Mutating a nanobody against an XRE-family helix-turn-helix domain

The surface covered by the binder ran across several short helices and their adjoining loops, where exposed tryptophan and leucine side chains lay among lysines and acidic residues. It belonged to the helix-turn-helix domain of an XRE-family DNA-binding transcriptional regulator from Roseobacteraceae. All structures and effects described here came from computation, and none was measured experimentally.

Target sequence: MRVKIAELRKKWGVSQSDLAELIGVSRPYLAQIENGTRSLSVVRQSAIAKALEIDPSDLIDFDAPDQDDEKYLIQSFRRLKPEQRKEWLDLARVATGIAQDKND

Starting nanobody: QVQLVESGGGLVQAGGSLRLSCAASRRLSDLYAIAWFRQAPGKEREFVAKISISSGSTTYGDSVKGRFTISRDKGKNTVYLQMDSLKPEDTAVYYCAAMEIIESGGLRVLKRYWGQGTQVTVSS

In silico complex, binder last:
Amino acid sequence: MRVKIAELRKKWGVSQSDLAELIGVSRPYLAQIENGTRSLSVVRQSAIAKALEIDPSDLIDFDAPDQDDEKYLIQSFRRLKPEQRKEWLDLARVATGIAQDKND
Amino acid sequence: QVQLVESGGGLVQAGGSLRLSCAASRRLSDLYAIAWFRQAPGKEREFVAKISISSGSTTYGDSVKGRFTISRDKGKNTVYLQMDSLKPEDTAVYYCAAMEIIESGGLRVLKRYWGQGTQVTVSS
Repeated sequence: MRVKIAELRKKWGVSQSDLAELIGVSRPYLAQIENGTRSLSVVRQSAIAKALEIDPSDLIDFDAPDQDDEKYLIQSFRRLKPEQRKEWLDLARVATGIAQDKND
Repeated sequence: QVQLVESGGGLVQAGGSLRLSCAASRRLSDLYAIAWFRQAPGKEREFVAKISISSGSTTYGDSVKGRFTISRDKGKNTVYLQMDSLKPEDTAVYYCAAMEIIESGGLRVLKRYWGQGTQVTVSS
């Protein structure tokens, strides 16, 4: 899955160097995120979205329509291995601040 | 809180040239960048050109590279867009935008302020 960072920043006249400076990373680091060879952390996703004044979800190119994003997330989660599911839950906790305490 | 006034728009024949001006209400040194965007009827606003205030570096949209030049006047709060080899497809309302970096919630945000726009019409 490739992120839409380059498309969105170009739409608003933000060079790769500009965006790297705004979010406090090197240009090569951002290039790796843009071409998909480096993962996009939740912290970096938030910083990029803030810098561009867009919704963080706009950075990800999903195949499903936005109105069905919850269904897509649930289906995707169910296909993950157990260790990957834990990583997704940690990501959601950080992004939302919601503590999951059902069986802890 | 930046007020921007565009000028220099008008009607020009294809192949001709036009120079747009953008005057800012504040010193340019307080800004991150000045950019030009355009919007044709029924289309989304499109990036045209940007000049970074601190470095002077410029960026252009693919459709205008080699034909348009953005510049600033040293000692004035004015940015120019020189438009050469104009095509009917360049017909649009051209907007000047000021870009300022502000901090919000511990993150840096690129805030954009828009002028009212100036019409450019390129006839064949």

Residues were numbered sequentially along each chain, without an antibody numbering scheme. The nanobody met the target through CDR3, with further contacts from CDR1, CDR2 and the framework. Each round mutated the working design, initially the starting nanobody, and was judged against it.

Round 1 tested R112Y in CDR3. The arginine had packed against target W12, hydrogen-bonded to the L52 backbone and formed a salt bridge with E53. Predicted binding was improved, and R112Y entered the working design. The tyrosine both packed on W12 and hydrogen-bonded to its backbone, while binder Y32 gained a hydrogen bond to target E21. This fit apparently outweighed losing the arginine's polar contacts, binder K111's salt bridge to E53 and binder W114's contact with W12.

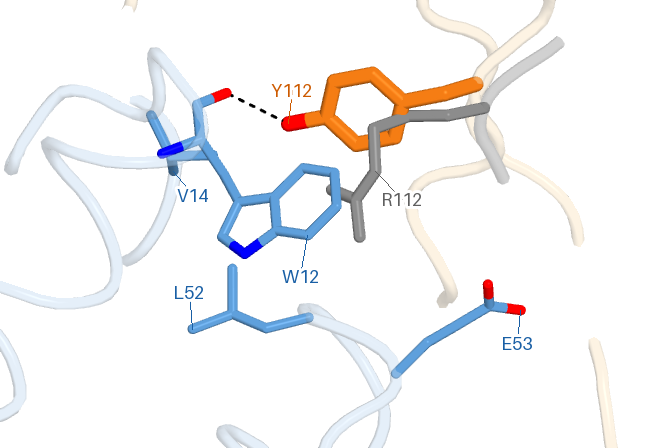
R112Y beside target W12, V14, L52 and E53, with the old side chain gray, the new one orange and target residues blue. Throughout, dashed lines are the polar contacts of just the one model drawn; the text follows the consensus of the predictions, so the two can differ.

Round 2 made V109E, at a CDR3 valine resting on target K50 and E53. Predicted affinity was about the same, so valine stayed. The glutamate added contact with target A51 and a salt bridge to K50, but its proximity to the like-charged E53 may have cancelled the benefit.

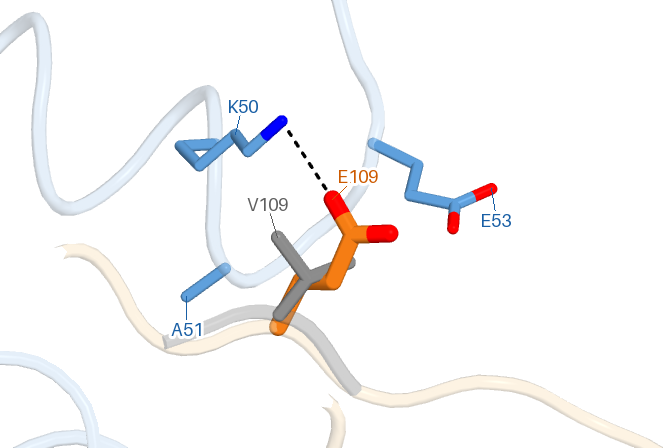
V109E with target K50, A51 and E53.

In round 3, R108S shortened a CDR3 residue that packed on target L22 and hydrogen-bonded to the backbone of E21 and L22. Predicted binding was essentially unchanged, and arginine was retained. Serine kept only the packing, suggesting that those hydrogen bonds contributed little.

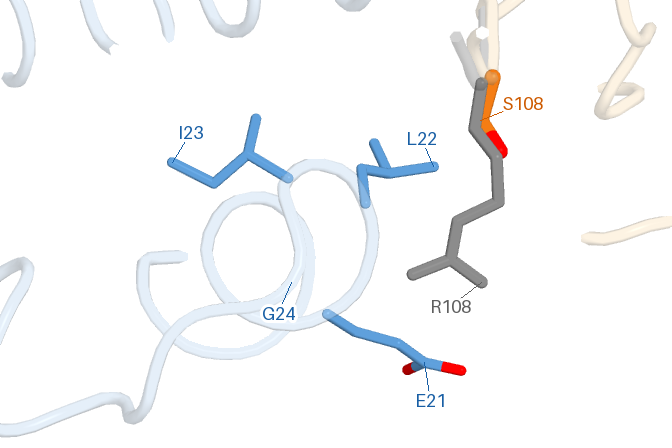
R108S near target E21, L22, I23 and G24.

L110T followed in round 4. This CDR3 leucine lay against target L22 and shared a backbone-to-backbone hydrogen bond with A51. The mutation was computed to be strongly unfavorable. No reliable pose emerged; a short, polar threonine probably covered L22 poorly.

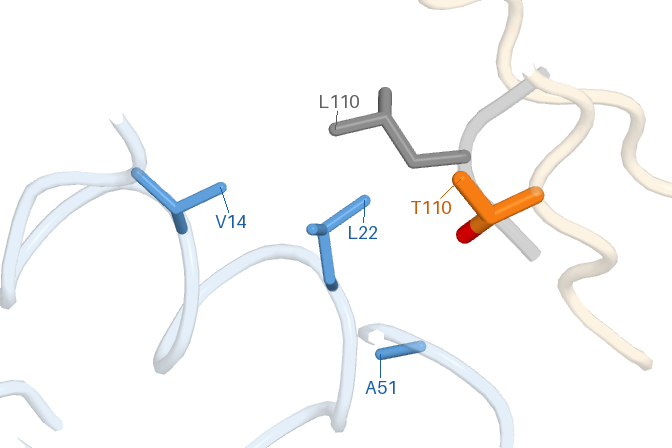
L110T with target V14, L22 and A51.

Round 5 moved to CDR1 with Y32L, where tyrosine packed on target D18 and hydrogen-bonded to D18 and E21. Predicted affinity was lower. The variant could not be placed confidently, but leucine plainly had no hydroxyl to offer these acidic residues, a plausible cause.

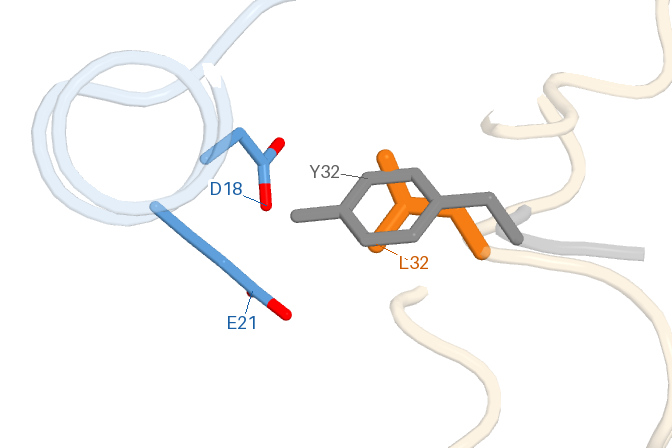
Y32L beside target D18 and E21.

Round 6, Y112F, removed the hydroxyl from the tyrosine that packed on target W12 and bonded to its backbone. The variant scored below the working design. Phenylalanine preserved the packing but lost the hydrogen bond, and binder Y32 lost its bond to target E21. New contacts from binder R108 and W114 did not compensate, which pointed to a role for the hydroxyl.

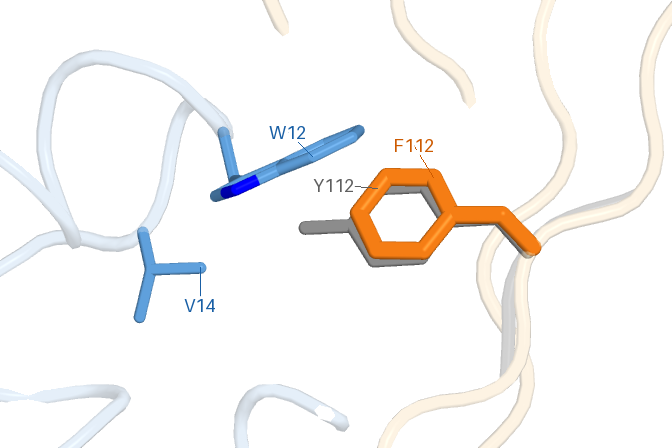
Y112F with target W12 and V14.

Y112W, in round 7, put a larger ring at the same contact with target W12. Predicted binding was reduced. With no dependable pose, the cause remained uncertain, although the indole may have been too bulky or unable to reproduce tyrosine's hydrogen bond.

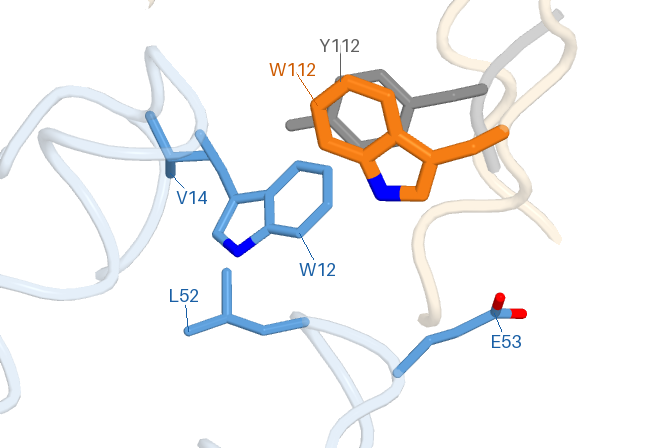
Y112W among target W12, V14, L52 and E53.

Round 8 exchanged that ring against target W12 for a flexible amide, Y112Q. Predicted affinity was much lower, and the binding geometry was unresolved. Hydrogen-bonding capacity alone seemed an inadequate substitute for tyrosine.

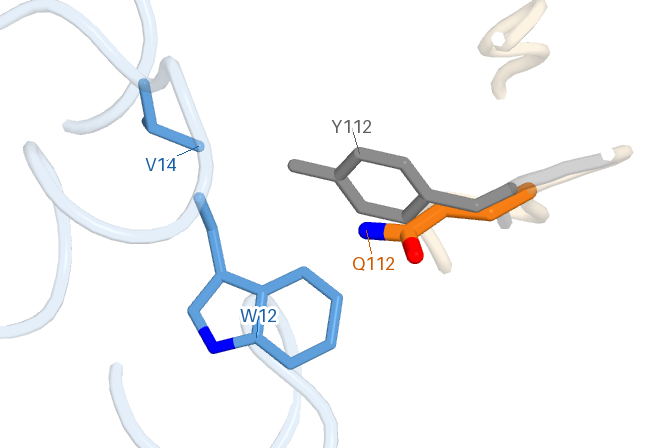
Y112Q laid onto the earlier design's pose, with target W12 and V14.

Round 9 introduced L107Y at a CDR3 leucine that then contacted only target K50. The modelled interface improved greatly, and the working design now carried R112Y+L107Y. Tyrosine spanned target A47 and K50, while binder K111 packed on E53 and regained its salt bridge there. The broad ring probably suited the small alanine and the aliphatic stem of the lysine on this helix.

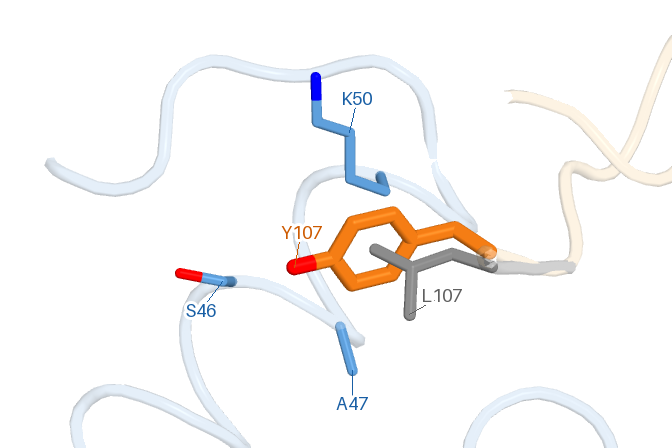
L107Y beside target S46, A47 and K50.

In round 10, I101V trimmed a CDR3 isoleucine touching target L22. The variant scored level with the working design and was not adopted. Valine still reached L22, so the extra carbon appeared dispensable.

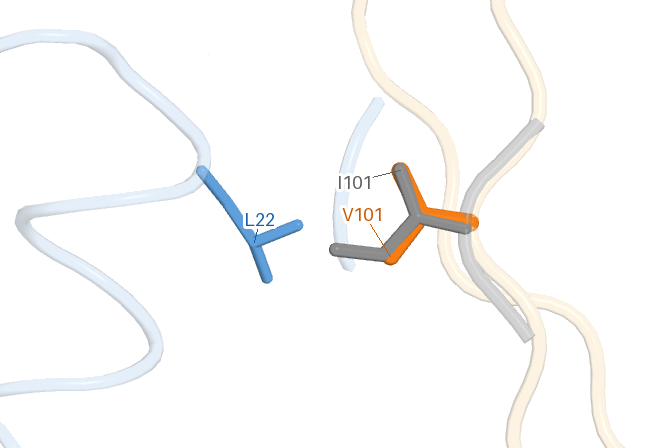
I101V with target L22.

Round 11 tried V109K, the valine by then contacting only target E53. Predicted binding was reduced. Lysine packed on target A51 and E53 and formed a salt bridge with E53, but among other shifts, binder L110 lost its backbone hydrogen bond to A51 and binder K111 its packing on E53. The new ion pair may have come at the expense of the loop's fit.

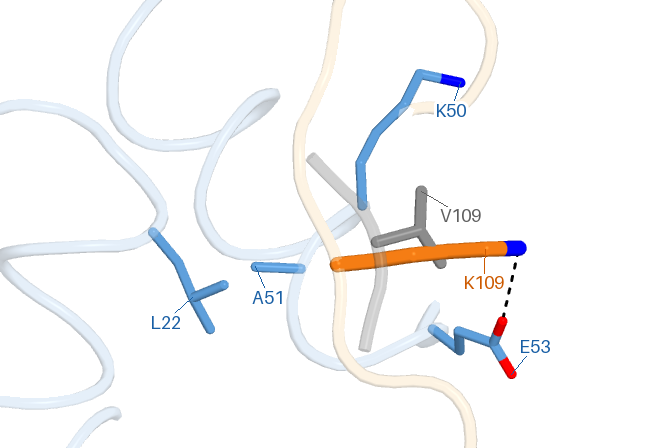
V109K with target L22, K50, A51 and E53.

Round 12 made Y112L, replacing the tyrosine packed and hydrogen-bonded at target W12 with an aliphatic residue. The result scored far below the working design. Leucine only grazed W12, suggesting that hydrophobicity was insufficient without the ring's shape and reach.

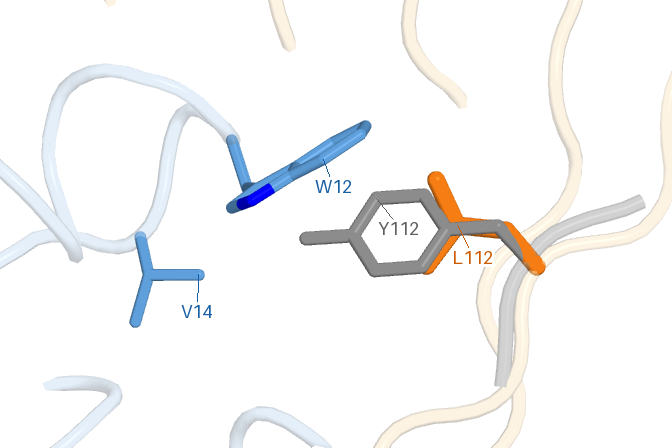
Y112L near target W12 and V14.

I101E, in round 13, placed a charge where isoleucine met target L22. It was computed to be unfavorable. Glutamate still packed there, and binder R108 gained packing and a salt bridge with target E21, while binder K111 lost its packing on E53. Since valine had been tolerated, the likely cost was a carboxylate against a nonpolar side chain.

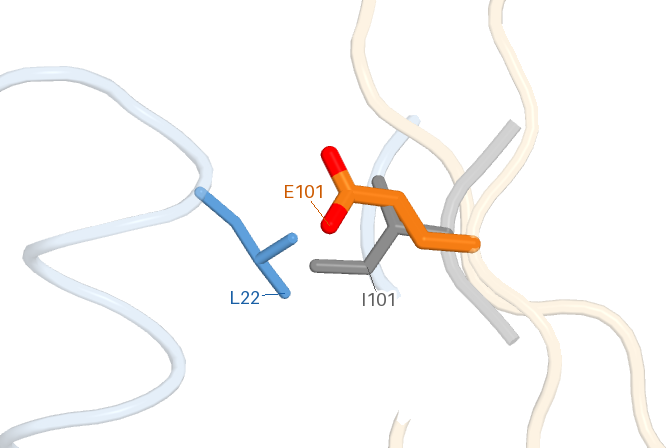
I101E with target L22.

Round 14 tested Y107R at the ring covering target A47 and K50. The modelled interface deteriorated sharply. Arginine kept both contacts and added a hydrogen bond to target S46, but binder K111 lost its packing and salt bridge with E53. A positive charge beside the target's K50 was probably a poor replacement for the neutral ring.

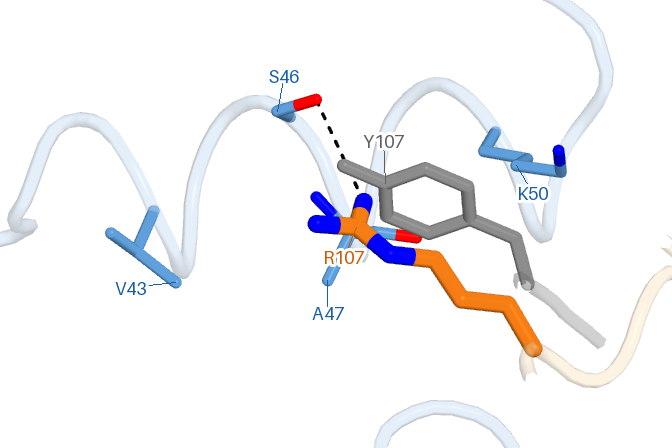
Y107R among target V43, S46, A47 and K50.

In round 15, Y112V substituted a small branched residue for the tyrosine bonded to and packed on target W12. Predicted affinity was far lower. Valine touched W12, as did binder W114, but the hydrogen bond disappeared. Binder Y32, L110 and K111 also lost contacts, hinting that tyrosine helped position the wider interface.

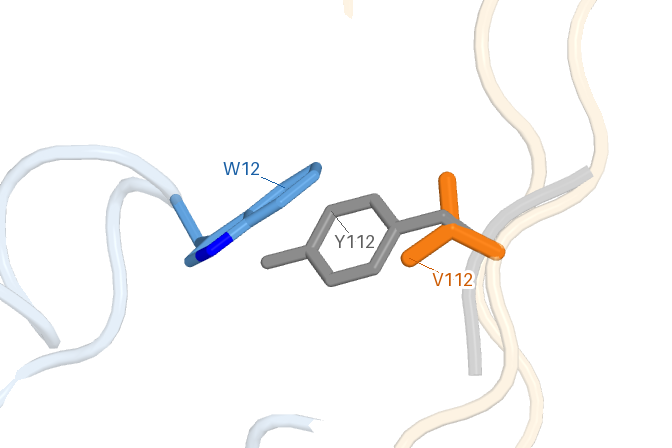
R112Y's tyrosine and its replacement in Y112V near target W12, with the old binder laid onto the new pose.

Round 16, R108G, removed the side chain from a residue that packed on target L22 and hydrogen-bonded to the E21 backbone. Predicted binding was greatly reduced. Glycine made a backbone hydrogen bond with L22 but no packing contact, and binder Y32, K50 and K111 each lost an interaction. Given that serine had been tolerated, lost packing or added loop flexibility was a likelier cause than lost charge.

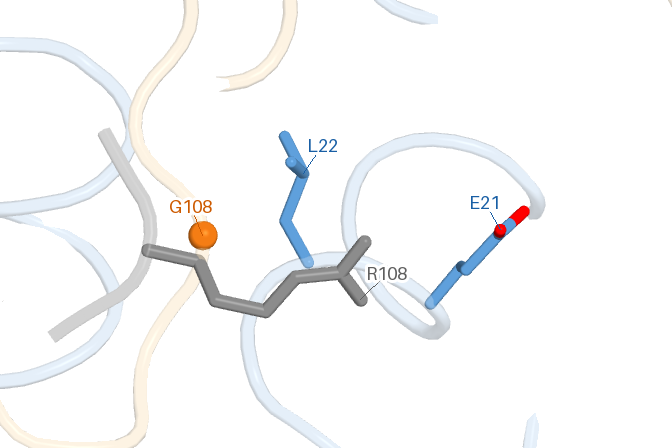
R108G with target E21 and L22.

Round 17 made L110D at the leucine that packed on target L22 and paired with the A51 backbone. This was computed to be highly unfavorable and yielded no trustworthy pose. As with threonine, a short polar side chain seemed ill suited to this nonpolar patch.

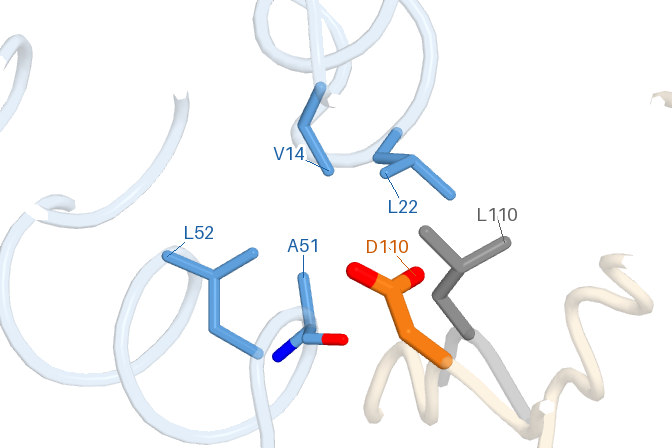
L110D laid onto the earlier design's pose, with target V14, L22, A51 and L52.

L110M, in round 18, offered a longer, unbranched side chain for the same contacts with target L22 and A51. Predicted affinity was higher, and the mutation joined the working design. Methionine kept both interactions, while binder framework residue R45 lost contact with target W12. The contacts did not explain the gain, though a flexible nonpolar chain may have fitted more closely.

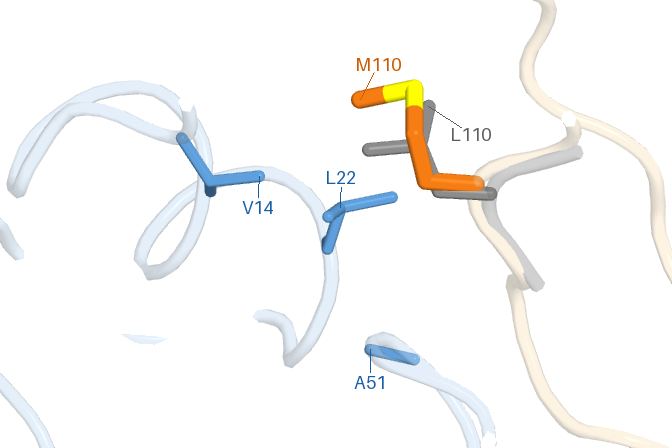
L110M with target V14, L22 and A51.

Round 19 mutated the binder's own K50, in CDR2, which packed on target G13 and formed a salt bridge with D18. K50I scored far below the working design. No convincing pose was found, and removing the charged partner of D18 was a likely reason.

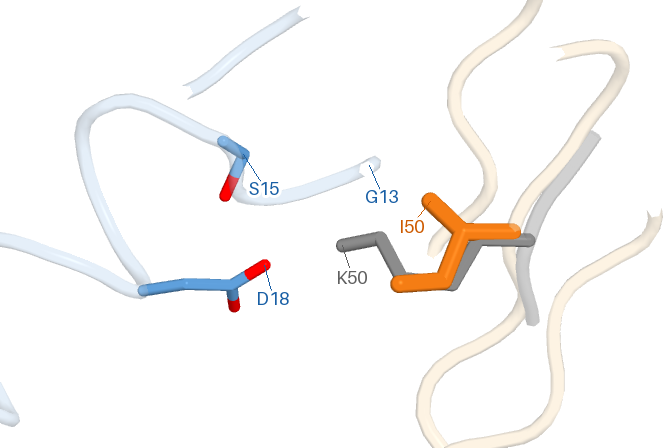
Binder K50I laid onto the earlier design's pose, with target G13, S15 and D18.

The best design overall was L107Y+L110M+R112Y. Its predicted binding was much improved over the start, although confidence in the modelled interface was only moderate.

Final nanobody: QVQLVESGGGLVQAGGSLRLSCAASRRLSDLYAIAWFRQAPGKEREFVAKISISSGSTTYGDSVKGRFTISRDKGKNTVYLQMDSLKPEDTAVYYCAAMEIIESGGYRVMKYYWGQGTQVTVSS

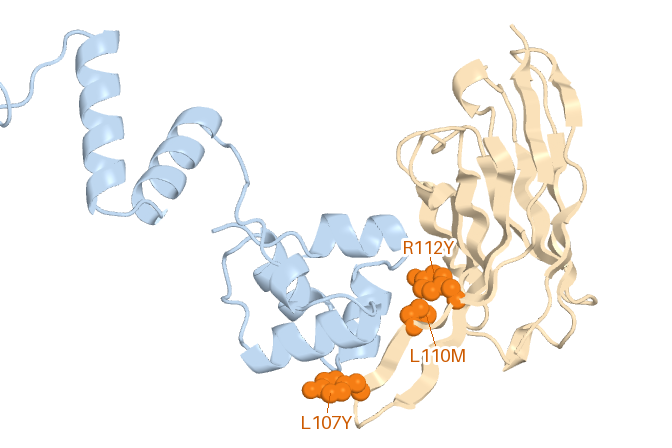
The final complex, with the target pale blue, the binder pale orange and side chains differing from the start as orange spheres.

For this target, the predictions favored a binder anchored by three CDR3 side chains: tyrosine at 112, supplying both ring and hydroxyl to target W12; tyrosine at 107, covering target A47 and K50; and methionine, or less favorably leucine, at 110, against target L22 with its backbone bonded to A51. They also favored keeping binder Y32 and K50 as hydrogen-bonding and charged partners for target D18. Binder 101 accepted either nonpolar residue examined, 108 arginine or serine, and 109 valine or glutamate. Binder F37, E44, F47 and K111 contacted target W12, K11, G13 and E53 respectively, but were never varied.

The predictions argued against short polar residues at binder 110, a negative charge at 101, positive charges at 107 or 109, glycine at 108, aliphatic replacements at 32 or 50, and every tested alternative to tyrosine at 112. Well-matched packing and retained polar anchors were favored over extra salt bridges.